A nanobody against a Pseudomonas monteilii antitoxin

The starting design is a 125-residue nanobody that sits against an MbcA/ParS/Xre antitoxin family protein from Pseudomonas monteilii, using its three CDR loops and a little framework. The structures and binding changes described here are predictions from a computational model, not observations.

Target sequence: MRSEDLGLPLEAGEAIRLALSLFGGNELATKNWLNTPAIALSGIKPVELLVSDAGRQQVVELIWKLENGVSI

Starting nanobody: QVQLVESGGGSVQAGGSLRLSCVASGDTGGILVMGWFRQAPGKEREGVAALNTVLGRTYYADSVKGRFTVSLDNAKNTVYLQMNSLKPEDTALYYCAAGDTAANEGTWPKGFDYWGQGTQVTVSA

Modelled complex:
């Protein structure tokens, strides 16, 4: 899954890889999440945030919080 | 500041179905868990169902597994509770809740910071 296939700048590539990892490599679930308004992102679609440095940082920080906040 | 507004409560005969809705509004950024709690007269509030708003992982009380389904419509900022095969024991005031802490495995999350006013569900024999 590449940033250009989603219509995103190359800088979004890291966030896309992190999202894919969050969803366990499930590309369909990841793409669906990226294109769906997210309550955790104030109702904004992740792809709409990934077009800017600030928005990308928000998405990366959310993923990081989920990966570090989840208990087994 | 997050506001949670429940709807869909009412009276139904045992074996019936109801669907509760909870609309979240205000500053919803950072909400990682949403769910449903209930309180019957003379009893403590108990968790019913919850979900992780990003991963979609769901959690259910043993007493409702297989009968109730929690779901999220992200486009509408709305969490639902589909309640099937209702029993008189399900009679309670049902609350929507939300928090910014991911749910723990095997236990209910402790980080529910926002609460609705509740919607009454009454199940008659």
């Amino acid at each position: 899954m590449r940033s250009e296939d989603l219509g995103l700048p190359l800088e979004a590539g890291e966030a896309i890889r992190l999202a894919l990892s969050l969803f366990g490599g499930n590309e369909l679930a990841t793409k669906n999440w990226l294109n769906t308004p997210a309550i955790a992102l104030s109702g904004i679609k992740p792809v709409e945030l990934l077009v800017s440095d600030a928005g990308r940082q928000q998405v990366v920080e959310l993923i990081w919080k989920l990966e570090n906040g989840v208990s087994i | 500041q997050v506001q949670l507004v429940e709807s869909g409560g009412g009276s139904v005969q045992a074996g019936g179905s109801l669907r509760l809705s909870c609309v979240a509004s205000g500053d919803t950024g950072g909400i990682l868990v949403m769910g449903w709690f209930r309180q019957a007269p003379g009893k403590e509030r108990e968790g019913v169902a919850a979900l992780n708003t990003v991963l979609g992982r769901t959690y259910y009380a043993d007493s409702v597994k297989g009968r109730f389904t929690v779901s999220l419509d992200n486009a509408k900022n709305t969490v639902y509770l589909q309640m099937n095969s209702l029993k008189p024991e399900d009679t309670a005031l049902y609350y929507c809740a939300a928090g910014d802490t991911a749910a723990n495995e095997g236990t209910w999350p402790k980080g529910f910071d926002y609460w609705g006013q509740g919607t009454q569900v009454t199940v008659s024999a």

Numbering is sequential along each chain, with no antibody scheme. CDR1 and framework residues Asn74 and Asn77 lie along the target's loop around Ile39. The binder's Leu32, Val54 and Leu55 meet a largely hydrophobic helical surface, including target Phe23, Trp33 and Leu66, while CDR3 reaches target Lys65 and Ile72. Each round mutates the running best, which begins as this design.

Round 1 makes p.Gly29Tyr in CDR1, where glycine hydrogen-bonds through its backbone to target Ser42. The predicted effect on binding is positive. Tyrosine keeps that bond, lies against target Leu41 and Gln58, and hydrogen-bonds to the Gln58 backbone. It probably helps by reaching surface that glycine leaves uncovered, and it joins the running best.

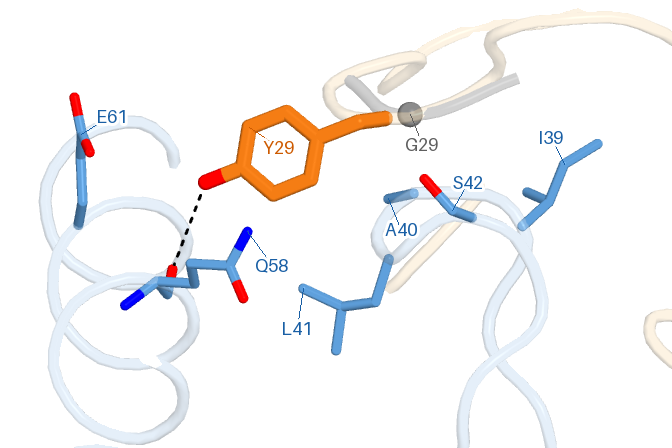
The p.Gly29Tyr site near target Leu41, Ser42 and Gln58, with the old residue gray, the new one orange and the target blue. The close-ups each come from a single predicted structure, whose polar contacts are dashed; the text counts only contacts that most of the models share.

Round 2 combines p.Tyr29Leu, p.Ile31Tyr and p.Leu32Val in CDR1 with p.Asn104Tyr in CDR3. Tyr29 has the contacts just described, Ile31 grazes target Ile39 and Ala40, Leu32 rests on target Leu62 and Leu66, and Asn104 has no regular partner. If these mutations are applied, binding is expected to fall sharply. The model cannot place the variant reliably, and no single mutation can be blamed.

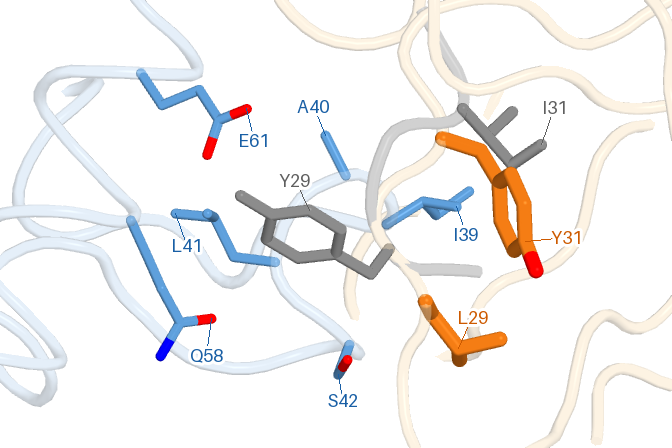
The p.Tyr29Leu and p.Ile31Tyr sites with target Ile39 to Ser42 and Gln58.

Round 3 tries p.Ile31Gly alone, removing the side chain that brushes target Ile39 and Ala40. Against the running best, the prediction is far worse, again with no dependable placement. So light a contact hardly explains this. The side chain may support the shape of CDR1, which glycine would loosen.

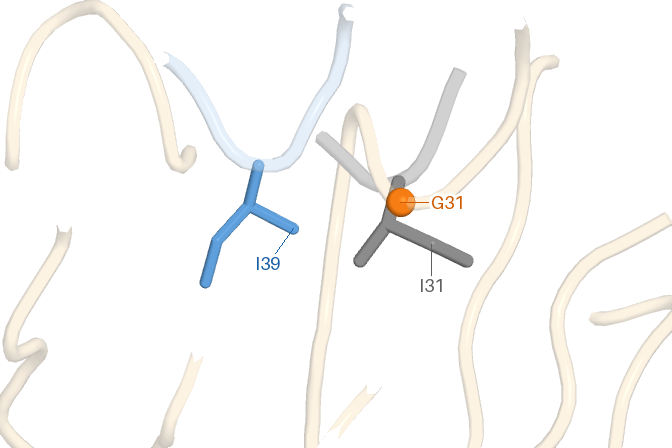
The p.Ile31Gly site beside target Ile39.

Round 4 brings together p.Tyr29Arg, p.Leu32Phe and p.Met34Leu in CDR1 and p.Thr53Arg in CDR2. Tyr29 covers target Leu41 and Gln58, Leu32 meets target Leu62 and Leu66, and Met34 and Thr53 both touch target Ile39. The variant shows greatly reduced predicted binding, and its position on the target is uncertain. Arginines may suit these largely nonpolar contacts poorly, but the causes cannot be separated.

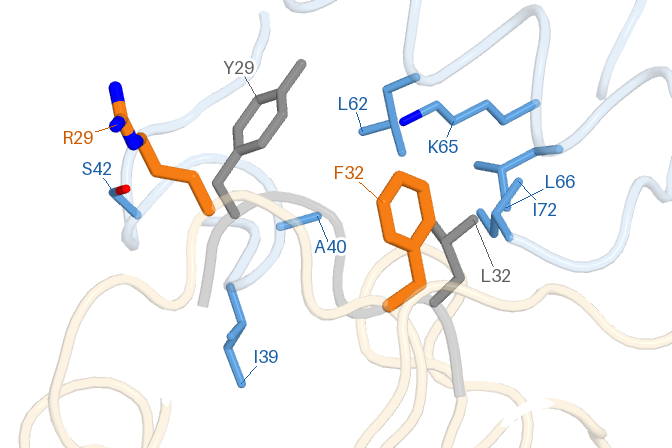
The p.Tyr29Arg and p.Leu32Phe sites with target Ser42, Leu62 and Leu66.

Round 5 tests p.Ile31Leu, again at the residue grazing target Ile39 and Ala40. In the model, this variant binds about equally well. Leucine makes fuller contact with Ile39, and its similar bulk plausibly supplies the support that glycine could not. The running best keeps isoleucine.

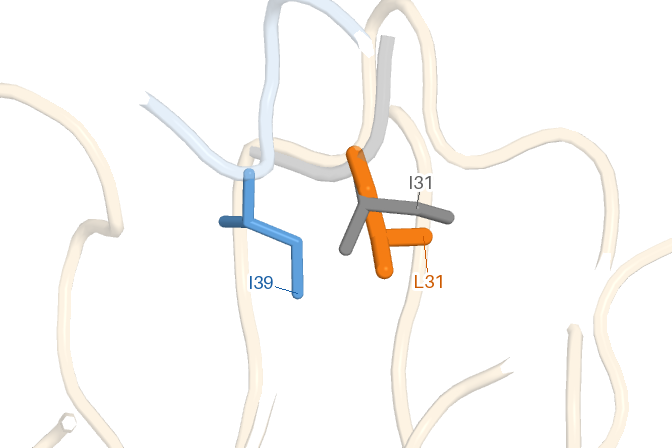
The p.Ile31Leu site beside target Ile39.

Round 6 makes p.Tyr59Leu in CDR2, where tyrosine has no lasting target contact. According to the prediction, the binder becomes better at holding the target. Leucine only brushes target Ile72, but the binder's Leu32 gains target Lys65 and Val70, and its Val33 also reaches Val70. A hydrogen bond from binder Thr101 to target Ser71 disappears. The smaller side chain may let the target's tail settle differently. Leu59 is carried forward.

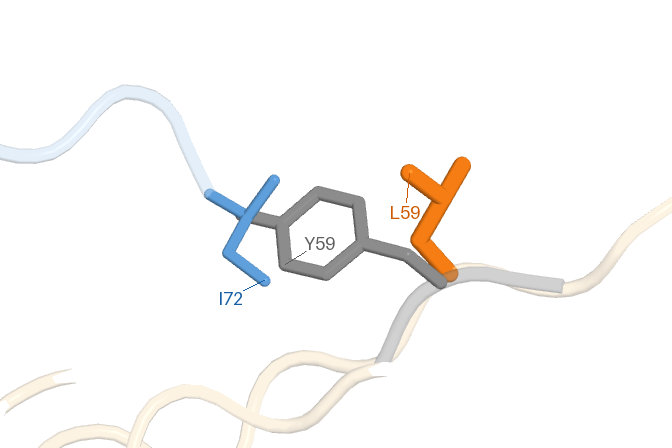
The p.Tyr59Leu site beside target Ile72.

Round 7 changes CDR2 with p.Leu51Met, p.Val54Pro, p.Arg57Gln and p.Leu59Pro. Val54 sits against target Trp33 and Leu66, Arg57 lies along target Ile72, and Leu51 and Leu59 graze that same residue. The computed effect on binding is strongly negative. Pro54 keeps Leu66 and gains a backbone hydrogen bond to Trp33, and Pro59 meets Ile72, but Met51 and Gln57 come away from the target. The binder's Leu32 also loses target Leu62 and Leu66. The prolines may distort the loop, though neither is tested alone.

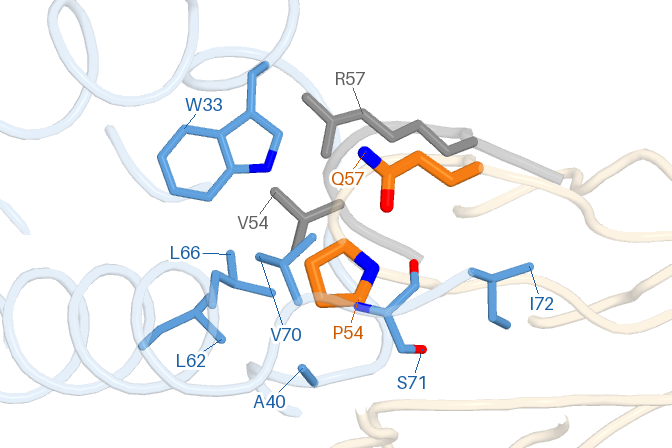
The p.Val54Pro and p.Arg57Gln sites with target Trp33, Leu66 and Ile72.

Round 8 introduces p.Asn52Trp in CDR2. Asparagine touches target Ile72 and hydrogen-bonds to its backbone. With this mutation, binding is expected to drop steeply. Tryptophan finds no stable partner, and the binder's Leu32 and Val33 lose target Val70. A small polar side chain seems needed here to secure the target's tail.

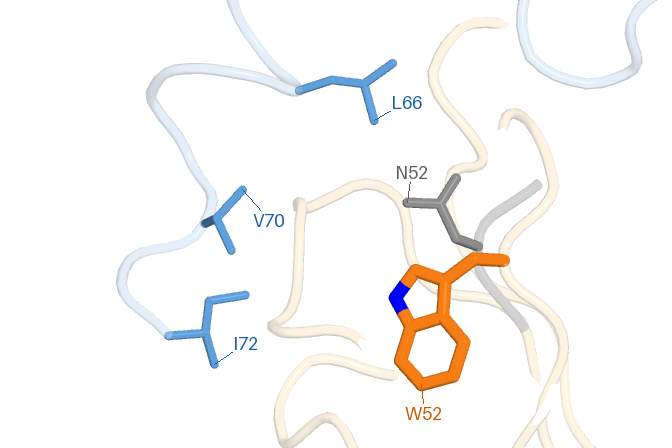
The p.Asn52Trp site with target Leu66, Val70 and Ile72.

Round 9 applies p.Val54Ala to the CDR2 residue resting on target Trp33 and Leu66. The modelled result is far worse than the running best. Alanine still touches Leu66 and makes a backbone hydrogen bond to Trp33, but no longer nestles against Trp33, and the binder's Tyr29 loses its hydrogen bonds. Underfilling this hydrophobic spot probably shifts the whole nanobody.

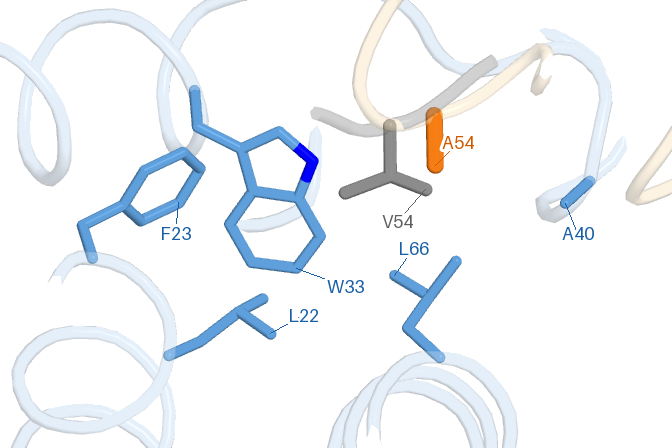
The p.Val54Ala site with target Phe23, Trp33 and Leu66.

Round 10 makes p.Ala50Trp in CDR2, where alanine lightly touches target Ile72. The variant shows much weaker predicted binding. Tryptophan makes no consistent target contact, the binder's Asn52 loses its bond to Ile72, and binder Leu32 and Val33 lose target Val70. The large ring likely crowds out the tail.

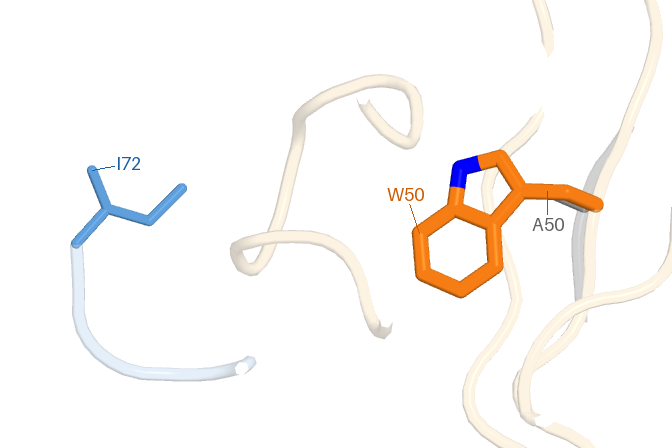
The p.Ala50Trp site beside target Ile72.

Round 11 combines p.Thr28Met, p.Gly30Val and p.Leu32Trp in CDR1 with p.Leu55Met in CDR2. Thr28 and Gly30 hydrogen-bond to the backbone of target Ile39 and Ala40, respectively. Leu32 touches target Leu62, Lys65, Leu66 and Val70, and Leu55 touches target Leu22, Phe23 and Leu66. This variant probably binds far worse, by the model's estimate, and no trustworthy arrangement emerges. Added bulk and the missing threonine hydroxyl are both plausible causes.

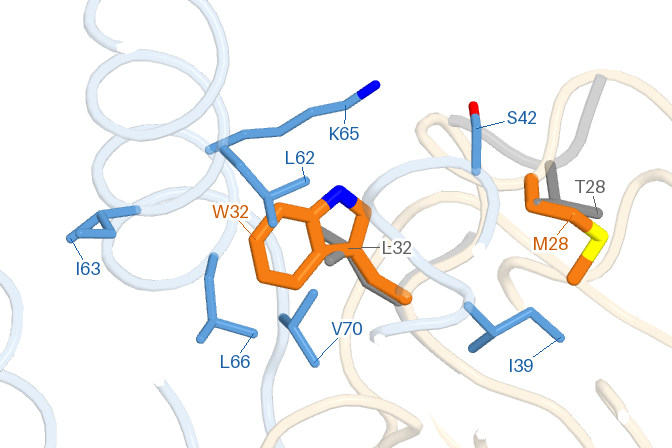
The p.Leu32Trp and p.Thr28Met sites with target Ile39, Leu62 and Leu66, the variant overlaid on the earlier design's pose.

Round 12 tries p.Leu32Glu, at the residue lying among target Leu62, Lys65, Leu66 and Val70. The prediction makes the binder much worse at holding the target. Glutamate keeps all but Val70, while hydrogen bonds from binder Tyr29 to target Gln58 and from binder Asn52 to target Ile72 vanish. Despite the nearby lysine, a charge among these nonpolar side chains is probably costly.

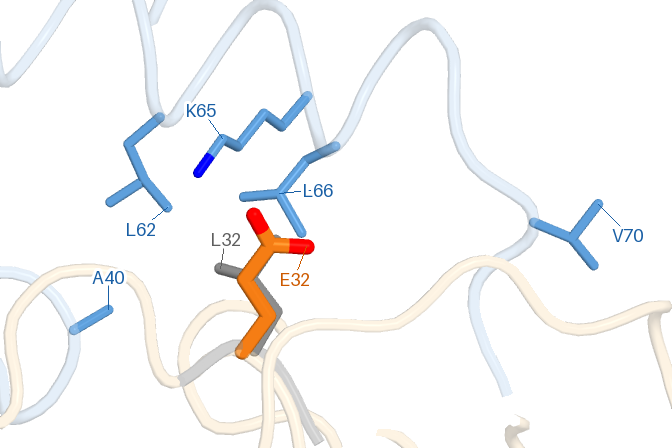
The p.Leu32Glu site with target Leu62, Lys65, Leu66 and Val70.

Round 13 joins p.Ile31Val and p.Leu32Thr in CDR1, p.Gly56Leu in CDR2 and p.Asp100Gln in CDR3. Ile31 grazes target Ile39 and Ala40, Leu32 has the contacts just listed, and neither Gly56 nor Asp100 engages the target steadily. The predicted effect on binding is positive. Val31 keeps the light contacts, Thr32 retains only Leu66 and Val70, Leu56 stays clear, and Gln100 brushes target Lys65. These contacts do not explain the gain, and no one mutation can take the credit. All four enter the running best.

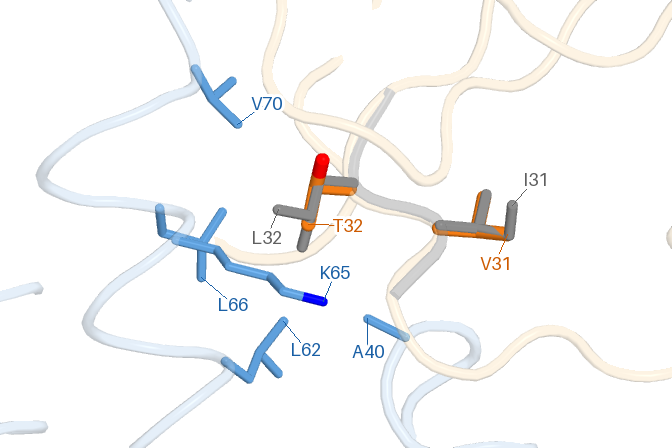
The p.Leu32Thr and p.Ile31Val sites with target Ala40, Leu66 and Val70.

Round 14 makes p.Thr28Tyr in CDR1, where threonine touches target Ile39 and hydrogen-bonds to its backbone. If it is applied, modelled binding goes down sharply. Tyrosine contacts Ile39 and target Ser42 but lacks the hydrogen bond. Its hydroxyl is presumably too far out to replace threonine's.

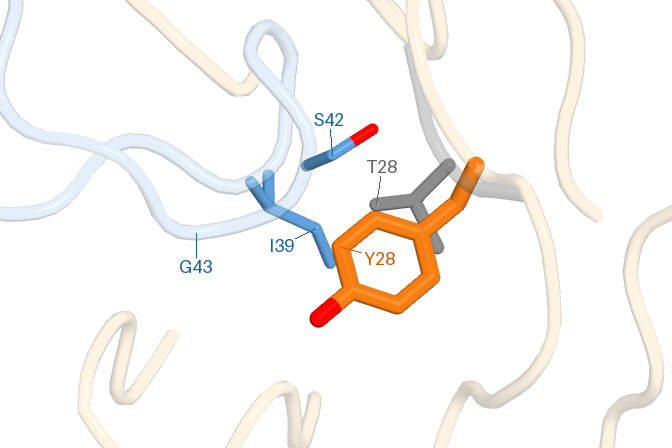
The p.Thr28Tyr site with target Ile39, Ser42 and Gly43.

Round 15 tests p.Val54Leu, with valine now touching target Phe23, Trp33 and Leu66. Compared with the running best, the prediction is far worse. Leucine loses Phe23, and the binder's Asn52 loses its bond to target Ile72. Since alanine also fares poorly, this spot appears to need valine's size and branched shape.

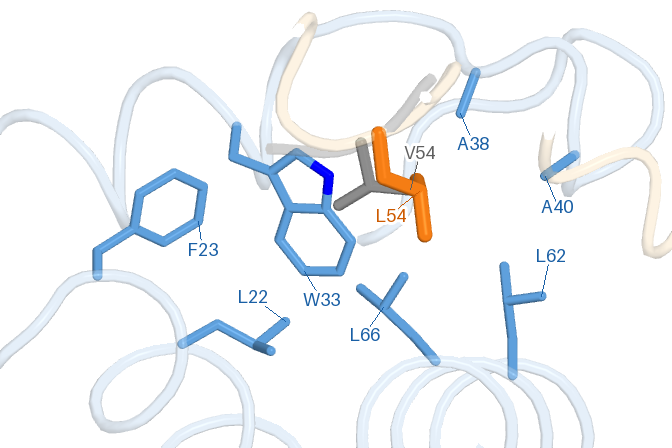
The p.Val54Leu site with target Phe23, Trp33 and Leu66.

Round 16 introduces p.Ala102Asp in CDR3, where alanine rests against target Gly69. The variant shows essentially unchanged predicted binding. Aspartate trades that contact for a faint one with target Lys65, perhaps too exposed for the opposite charges to matter. Alanine stays.

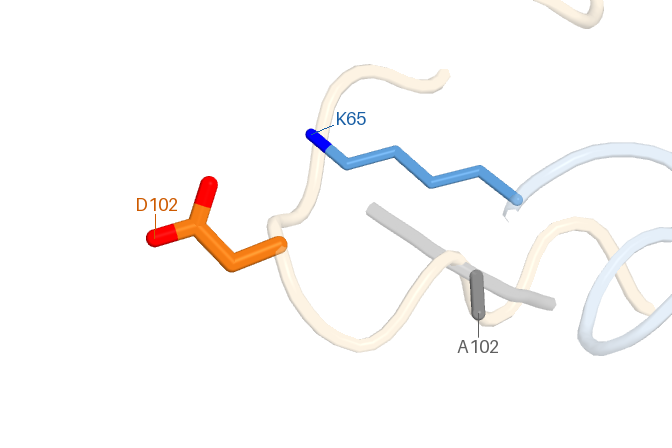
The p.Ala102Asp site near target Lys65, with the old binder overlaid on the new pose.

Round 17 applies p.Thr32Tyr to the CDR1 residue touching target Leu66 and Val70. The model suggests this variant binds worse. Tyrosine keeps only Val70, although the binder's Gly106 gains a backbone hydrogen bond to target Ser71. The ring is probably too large to sit where leucine or threonine does.

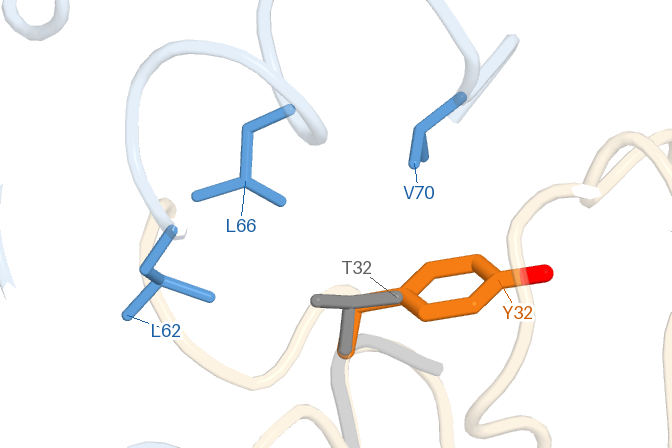
The p.Thr32Tyr site with target Leu62, Leu66 and Val70.

Round 18 makes p.Ala102Arg, again replacing the alanine beside target Gly69. According to the prediction, the binder holds the target about as well as before. Arginine has no persistent contact. With either charge tolerated, this side chain seems to contribute little, and alanine is retained.

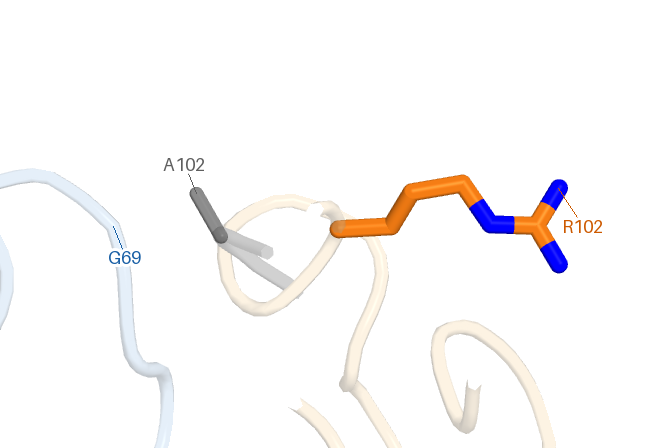
The p.Ala102Arg site near target Gly69.

Round 19 tries p.Tyr29Gly, removing the CDR1 ring that lies on target Leu41 and Gln58 and hydrogen-bonds to the Gln58 backbone. The computed effect on binding is negative. Only the backbone bond to target Ser42 remains, which suggests that the tyrosine side chain still matters after the intervening changes.

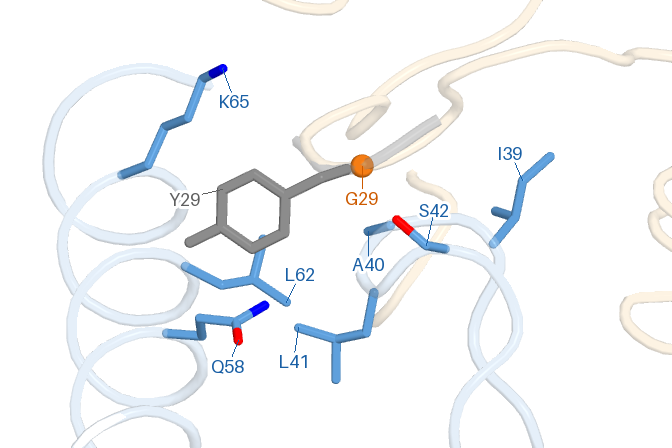
The p.Tyr29Gly site with target Leu41, Ser42 and Gln58.

The overall best is the round 13 design, carrying p.Gly29Tyr, p.Ile31Val, p.Leu32Thr, p.Gly56Leu, p.Tyr59Leu and p.Asp100Gln. It is predicted to bind far better than the start, and the model is confident in its interface.

Final nanobody: QVQLVESGGGSVQAGGSLRLSCVASGDTYGVTVMGWFRQAPGKEREGVAALNTVLLRTLYADSVKGRFTVSLDNAKNTVYLQMNSLKPEDTALYYCAAGQTAANEGTWPKGFDYWGQGTQVTVSA

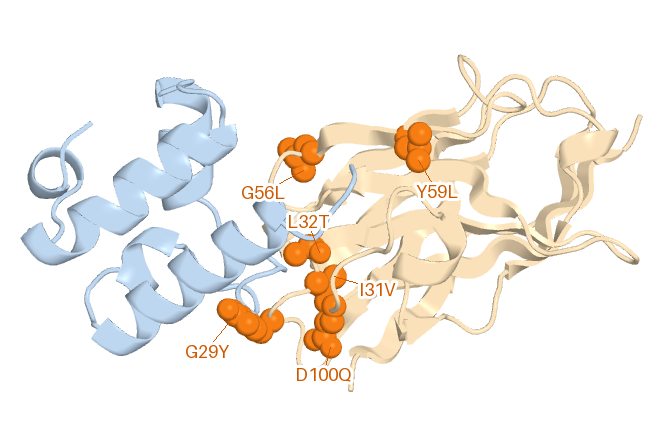
The final complex, with the target pale blue, the binder pale orange and side chains that differ from the start as orange spheres.

The predictions favor a binder that hydrogen-bonds to this target's exposed loop backbone and fits its hydrophobic surface closely. Along target Ile39 to Ser42, that means the short hydroxyl side chain of binder Thr28, the backbone of Gly30, and Tyr29 reaching across to target Gln58. Binder Thr53, Asn74 and Asn77 also contact Ile39, though none is tested alone. Position 31 does best with an aliphatic side chain.

On the helical surface, the predictions favor valine at binder position 54, with Leu55 alongside, and a modest, uncharged residue such as threonine or leucine at 32. The target's tail, Val70 to Ile72, appears to want the hydrogen bond from binder Asn52, a small residue at 50, and leucine over tyrosine at 59. Position 102 is permissive. The changes to avoid are glycine at 29 or 31, a negative charge at 32, a smaller or larger residue at 54, and aromatic bulk at 28, 32, 50 or 52.